Researcher: The target is a Nudix hydrolase domain-containing protein from Actinomycetes, possibly just one domain of it. Our antibody Fv addresses a site made of strands, a loop and a neighboring helix.

The target sequence is: MRQPPRYRLVVDVMVLMVRDDGRVLLLRRAGQVYASGLLCPPGGHLEEHEPVSAGARREVAEEVGVVIAPADLEFCHAIHHRSPEGEGRMGVVFTTQQWTGHPFIREPEKCSQLVWADPARPPADCVPYTAAILERFCAGDLLSEHGWPTEGAA

The starting Fv is: VH: EVQLVESGGGLVQPGGSLRLSCAASGFTLTIYAMHWVRQAPGKGLEWVAEFTSNTGRKYYADSVKGRFTISADTSKNTAYLQMNSLRAEDTAVYYCAREGVHYEETDYYYFLDYWGQGTLVTVSS VL: DIQMTQSPSSLSASVGDRVTITCRASQSVGSSLAWYQQKPGKAPKLLIYSASTLQSGVPSRFSGSRSGTDFTLTISSLQPEDFATYYCQQSWGRTLTFGQGTKVEIK

In silico complex, binder last:
């Protein structure tokens, strides 16, 4: 008998770029995609054959054109997310206070606006997942679960 | 035209409960933070609570935590403030207000751009 | 918490006078400050946001400025309809706090 295939899930990598006044960079999603018109941090799916920290730095470079040195990237939060479609995902969130270059919209078909926002009061038009991440970042929490049924309701 | 109309105020005894409503028109409240701000007679403005339907996030002033619950019904485009265990110091005109947004270059700023006319809550024996 | 100290608490002025109201934040709020006007028996009305930007429909005699943690609302030539109470409000971080208000009375 063959062994059943293992459960697999997507890993999201994200970076909270923190400016010297404490604001973080958010991107307004564009196009005919999930959550179009809502705000999220730079990030994307982890790709095959890269570690999470390299994936996070790659996504920032692709989306906003800045370079983050490996030593300037810090882990800040992991979030186990159940998407509205019912798909489980693991988000690995990094933070940085240093980068080279000035952020710009490098993928205009996917991003219509750059926004520097106070993470302590996430914009009302954040992706709900992003707002949850920002709250946990401000609280200094290392792990959270988002979008799962509450215990006792299941 | 953006309008906010509060209702549900009245006279209540200490320890009682009231539910305030804020009916919104001219916009869909789902992606706007909605606020309650109160003003005791002859006094200044005091922020009470905030709710964003899209993110589900709620914030409360320390003076009302555990006693007040903010919520909304997006199908009715209406925000609510459930007030329990009322005290004399809760006597005030209660305003609902919408959070407006401005971008200065790329920086996000917010403020309370539209206010209702208020509803009076009197807590007295 | 960020405290907003507003001064003066009240003032009397004549039509045509230049009126200045100040607000000091207990810590930096950047430009995250708004000014509201409240007339007796009415809801507050937004005048200025982002420290210095006039809300649409607000007369140009109103202006706002910032110097560090000090914020100023100026009415360049007071009109009869400007007789109201004015509040500053910071919106940096989790808490929203208002100044205690400045009542402007016409002599």

How do they meet?

Modeller: All structures and outcomes here are model predictions, untested by experiment. H: and L: mark the heavy and light chains, numbered sequentially, and unprefixed residues are the target's. CDR-H3 runs along the strand around W116 and reaches R19 and R23. CDR-H2 lies against A124 and A131, while CDR-L3 meets D118. In between, R121 forms salt bridges with H:E50 and H:E99.

Researcher: What does H:H35G do in CDR-H1?

Modeller: It is expected to hurt. The histidine only grazes R121, and glycine makes no lasting contact. Farther away, H:R57 loses its salt bridge to E135 and H:D107 loses its bridge to R19, despite new hydrogen bonds to the A120 backbone. The histidine may help position the surrounding loops.

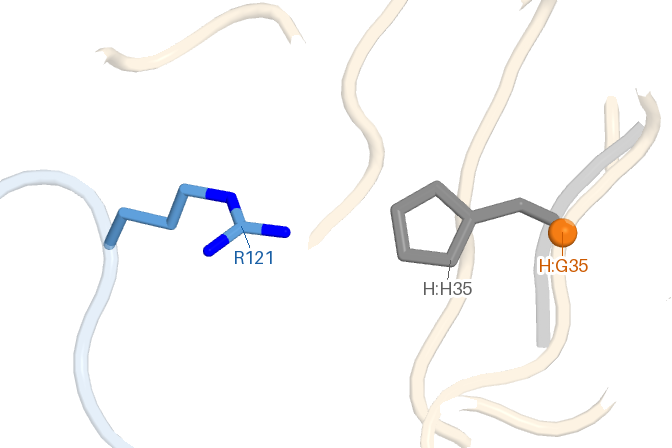
H:H35G near R121, with the old side chain in gray, the new in orange and target residues in blue. Dashes in these pictures mark polar contacts in a single prediction; only those that persist from model to model count as bonds in the text.

Researcher: And H:E50W, in CDR-H2?

Modeller: That mutant ranks lower. Tryptophan rests against R121 but cannot balance its charge as glutamate does. H:Y108 also loses its backbone hydrogen bond with W116. Bulk seems a poor substitute for this salt bridge.

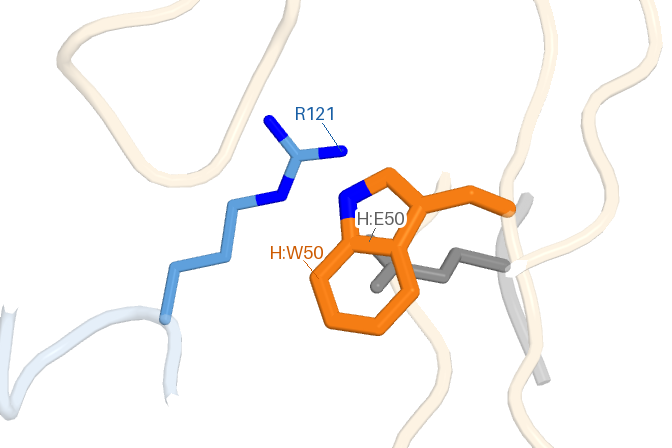
H:E50W beside target R121.

Researcher: How about L:S32D+L:L96E, in CDR-L1 and CDR-L3?

Modeller: The pair is computed to be unfavorable. Both original residues make only marginal contact. Now L:D32 forms a salt bridge with R23 and L:E96 with R121, while H:D107 stops packing against R23. Those arginines already have acidic neighbors, so more acids may crowd like charges together or cost too much to strip of water. The two changes cannot be judged separately.

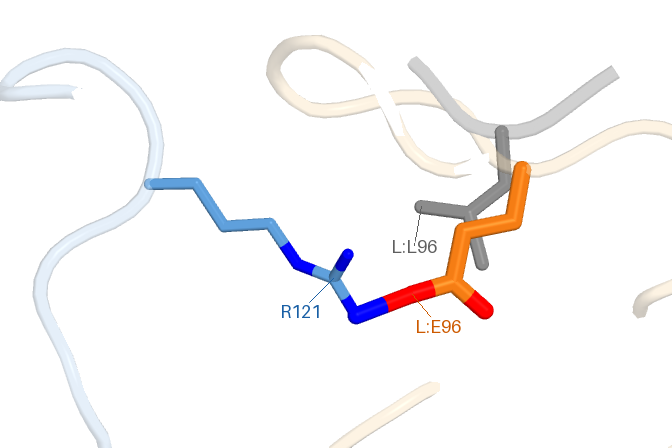
L:L96E beside target R121.

Researcher: What happens with H:I31V+H:D107Q?

Modeller: It is far less likely to bind, by the model, and no reliable pose emerges. H:I31 in CDR-H1 only brushes A124 and D125. H:D107 in CDR-H3 pairs with R19 and lies against R23, though close to the like-charged D21. Glutamine removes that charge, but this mutant alone cannot show which change matters.

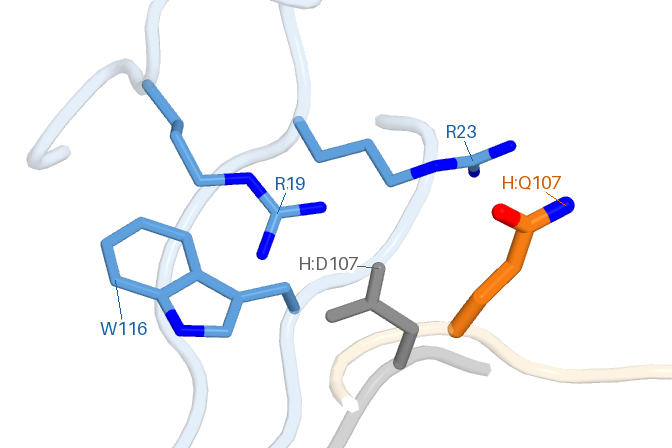
H:D107Q with target R19, R23 and W116.

Researcher: And H:I31V by itself?

Modeller: It ranks about level with the starting design. Valine skims A124 and D125 just as isoleucine does. That points to H:D107Q as the main problem in the previous pair, probably because a neutral amide cannot replace an acid among these arginines.

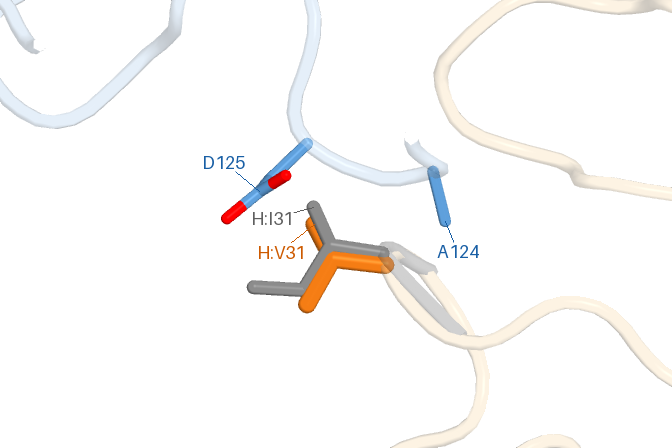
H:I31V near target A124 and D125.

Researcher: What about L:S32T?

Modeller: It is predicted to weaken binding. Serine has a faint contact with R23, which threonine does not keep. H:D107 also loses its packing on R23, and L:W92 its packing on D118. The added methyl group may disturb these neighbors.

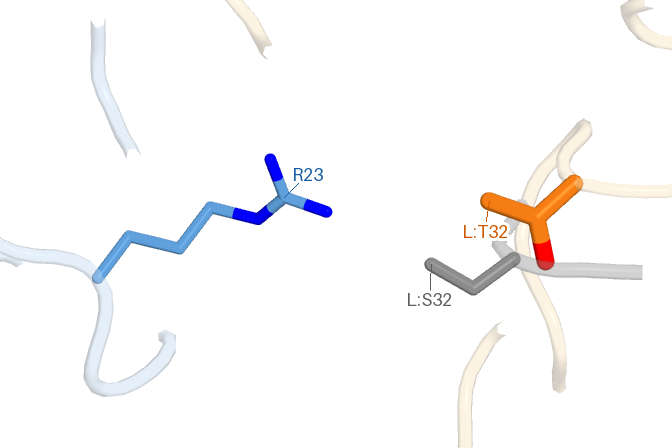
L:S32T near target R23.

Researcher: How does H:T55G+H:T106H fare?

Modeller: It ranks much lower. In CDR-H2, glycine gives up the threonine's packing on A131 and merely brushes P128. In CDR-H3, histidine keeps the contacts with L114 and W116 and adds a hydrogen bond to the L114 backbone. Packing on R23 and D118 is lost elsewhere. Glycine might loosen its loop, or histidine might be too bulky, but the contacts don't settle it.

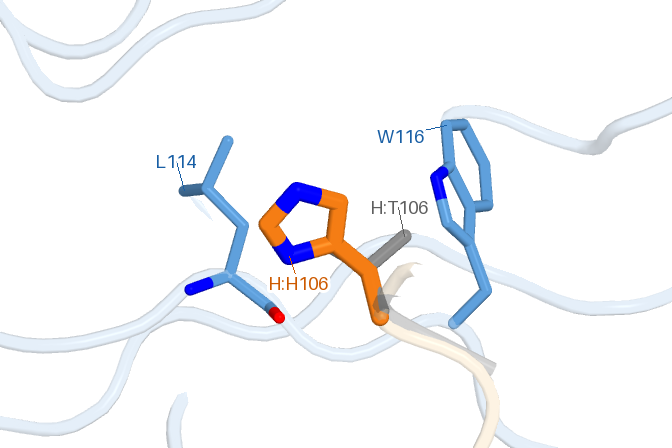
H:T106H with target L114 and W116.

Researcher: And H:I31Y+H:Y32W, both in CDR-H1?

Modeller: The prediction is essentially unchanged. H:Y31 reaches L38, while H:W32 only skims A124, like the tyrosine before it. H:Y59 gains a hydrogen bond to the A120 backbone, but H:R57 loses E135. This edge of the interface seems to accept larger rings without rewarding them.

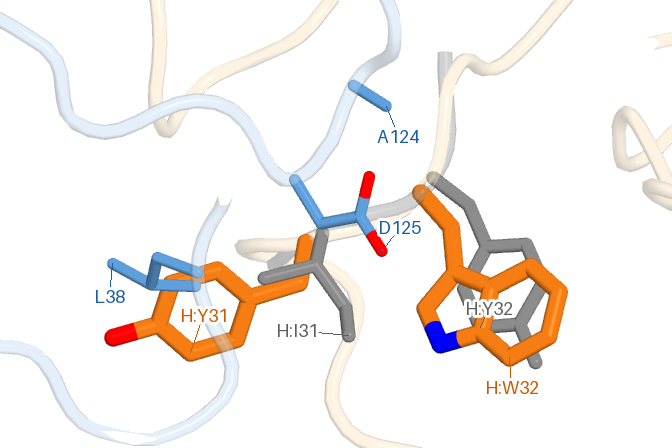
H:I31Y+H:Y32W with target L38, A124 and D125.

Researcher: What does H:E50Q+H:Y108F do?

Modeller: It is expected to hurt badly, and the model cannot place the Fv with confidence. Glutamine removes a charge that pairs with R121. H:Y108 in CDR-H3 packs against V115, A117 and P123 and bonds through its backbone to R23 and W116. Phenylalanine could in principle keep all that, so I suspect the lost charge, in line with H:E50W. The missing hydroxyl could matter too.

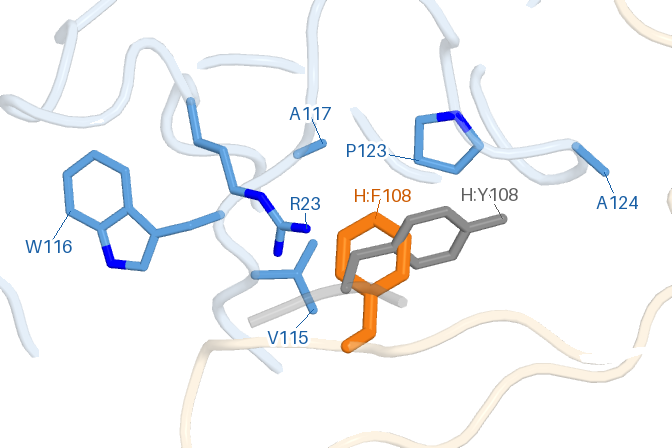
H:Y108F with target R23, V115, W116, A117, P123 and A124.

Researcher: What about H:Y103I, in CDR-H3?

Modeller: It is predicted to strengthen binding and becomes the best design so far. Tyrosine hydrogen-bonds to R28 and lies on Q113 and V115, whereas isoleucine keeps only V115. However, H:D107 gains a salt bridge with R23 and H:Y108 reaches L39. Some packing on P122 and L114 goes, as does a hydrogen bond from H:Y110 to R121. Removing the ring may let the loop seat better overall.

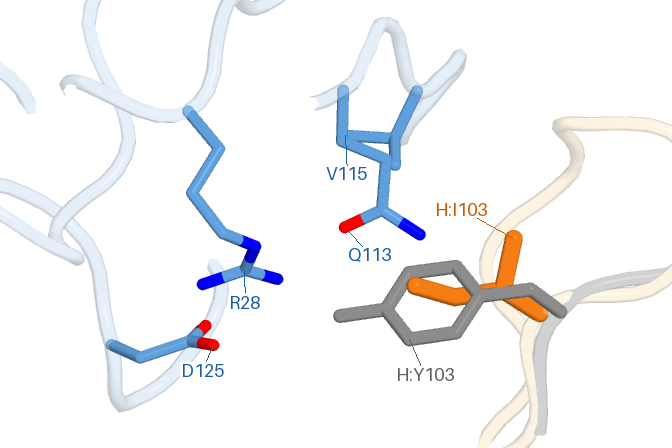
H:Y103I with target R28, Q113, V115 and D125.

Researcher: On that background, what does H:I103R+L:L96F do?

Modeller: It ranks higher, so both changes carry forward in the best design so far. Arginine trades the V115 contact for packing on Q113 and a hydrogen bond to the L114 backbone, which suits a long, flexible donor. Phenylalanine packs against R121, which leucine hardly reaches, and aromatic faces are good partners for arginine. H:Y108 also gains a hydrogen bond to R28 while leaving A117. Neither change can take the credit alone.

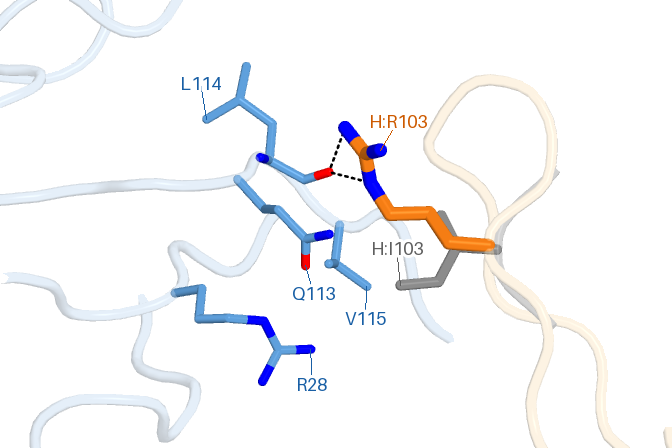
H:I103R with target R28, Q113, L114 and V115.

Researcher: And H:T55S+H:T106D?

Modeller: It ranks about the same, so the best design so far stays. Serine loosens the contact with A131. Aspartate packs on L114 and preserves the backbone hydrogen bond with W116, which needs no particular side chain. H:Y108 gains packing on D125, while H:Y110 loses a bond to the R121 backbone. Small gains and losses may cancel.

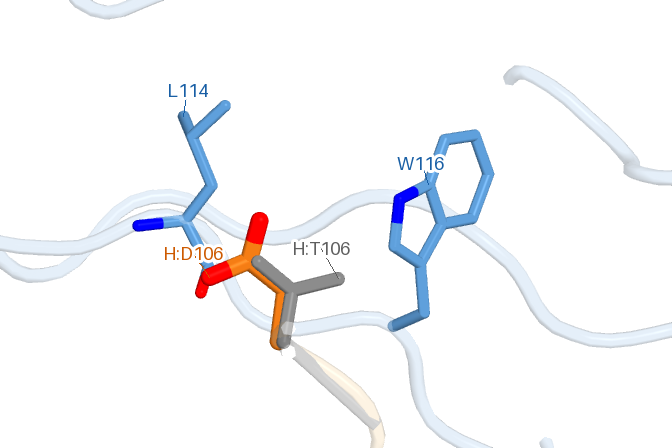
H:T106D with target L114 and W116.

Researcher: How about L:G93Y, in CDR-L3?

Modeller: It is computed to be strongly unfavorable, with no dependable pose. The glycine's backbone hydrogen-bonds to D118. Such a close approach may leave no room for a ring, or the loop may need a backbone shape that glycine adopts most easily.

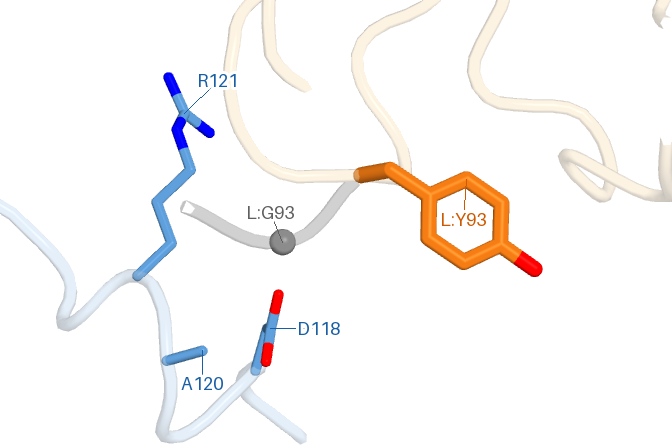
L:G93Y with target D118, A120 and R121.

Researcher: What does L:F96Y do?

Modeller: It is predicted to leave binding about where it is, and phenylalanine stays. Tyrosine keeps the packing on R121 and adds a hydrogen bond to it. That bond may only repay the cost of taking the hydroxyl out of water.

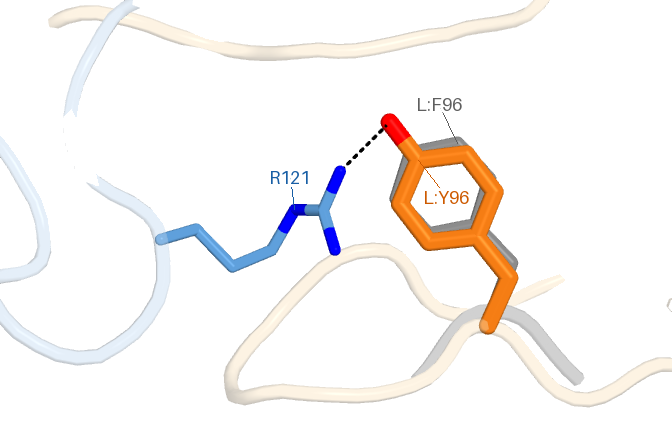
L:F96Y beside target R121.

Researcher: And H:A33P+H:R103N?

Modeller: That mutant is much less likely to bind, by the model, which finds no trustworthy pose. H:A33 hardly contacts A124, but proline could distort the CDR-H1 backbone. Asparagine may be too short to reach Q113 and L114 as arginine does. Since isoleucine does well without those contacts, proline is a reasonable suspect, though it is not tested alone.

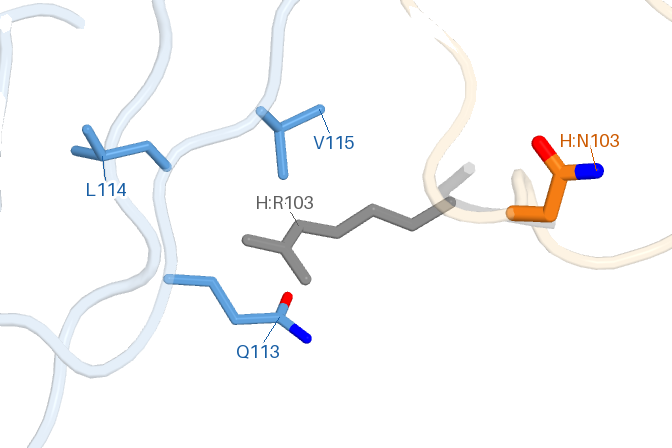
H:R103N laid onto the earlier design's pose, with target Q113, L114 and V115.

Researcher: What about H:H35Y?

Modeller: It ranks far lower. Tyrosine gains a hydrogen bond to R121, which histidine only grazes, but H:E99 loses its salt bridge there. H:R103 also leaves Q113 and L114 and ends up near the like-charged R28. The larger ring probably displaces better interactions. With glycine also unfavorable, histidine looks well sized for this spot.

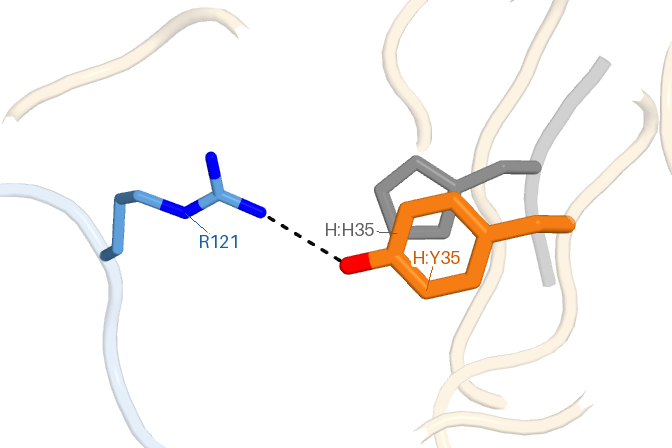
H:H35Y beside target R121.

Researcher: And L:W92Y, in CDR-L3?

Modeller: It is expected to hurt. Tryptophan spans R23 and D118, while the smaller tyrosine only brushes D118. H:R103 again shifts from Q113 and L114 toward R28, and H:Y108 loses its hydrogen bond to R28. New packing on D125 and P128 does not compensate. The broad indole may steady this side of the interface.

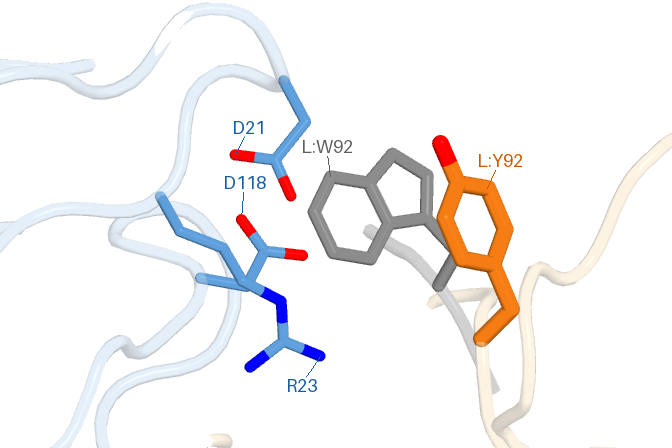
L:W92Y with target D21, R23 and D118.

Researcher: Which design is best overall?

Modeller: It is the one carrying H:Y103R+L:L96F relative to the start. It ranks far higher than the starting design, and its predicted interface is confident.

Its sequence is: VH: EVQLVESGGGLVQPGGSLRLSCAASGFTLTIYAMHWVRQAPGKGLEWVAEFTSNTGRKYYADSVKGRFTISADTSKNTAYLQMNSLRAEDTAVYYCAREGVHREETDYYYFLDYWGQGTLVTVSS VL: DIQMTQSPSSLSASVGDRVTITCRASQSVGSSLAWYQQKPGKAPKLLIYSASTLQSGVPSRFSGSRSGTDFTLTISSLQPEDFATYYCQQSWGRTFTFGQGTKVEIK

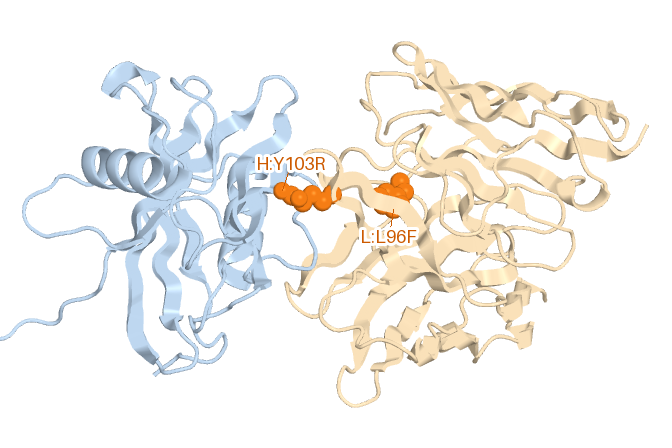
The final complex, with the target pale blue, the binder pale orange and side chains that differ from the start as orange spheres.

Researcher: So what does this target want from a binder?

Modeller: The predictions favor surrounding R121 with the acids H:E50 and H:E99 and an aromatic ring at L:96, either phenylalanine or tyrosine, with histidine kept at H:35. They favor an acid at H:107 for R19 and R23, tryptophan at L:92 and glycine at L:93 against D118, and serine at L:32.

Along the strand, H:T106 and H:Y108 bond to the W116 backbone, and the H:Y108 ring covers L39, V115 and P123. At H:103, isoleucine is preferred to tyrosine, and arginine does better still when accompanied by L:F96. CDR-H2 holds the stretch from A120 to A131, largely through bonds to the target's backbone, while H:31 and H:32 seem tolerant.

The predictions argue against removing the existing acids, adding further ones at L:32 and L:96 together, or forcing large rings into H:35, H:50 or L:93. A new hydrogen bond or salt bridge is no guarantee of a gain, especially when neighboring residues lose their own contacts.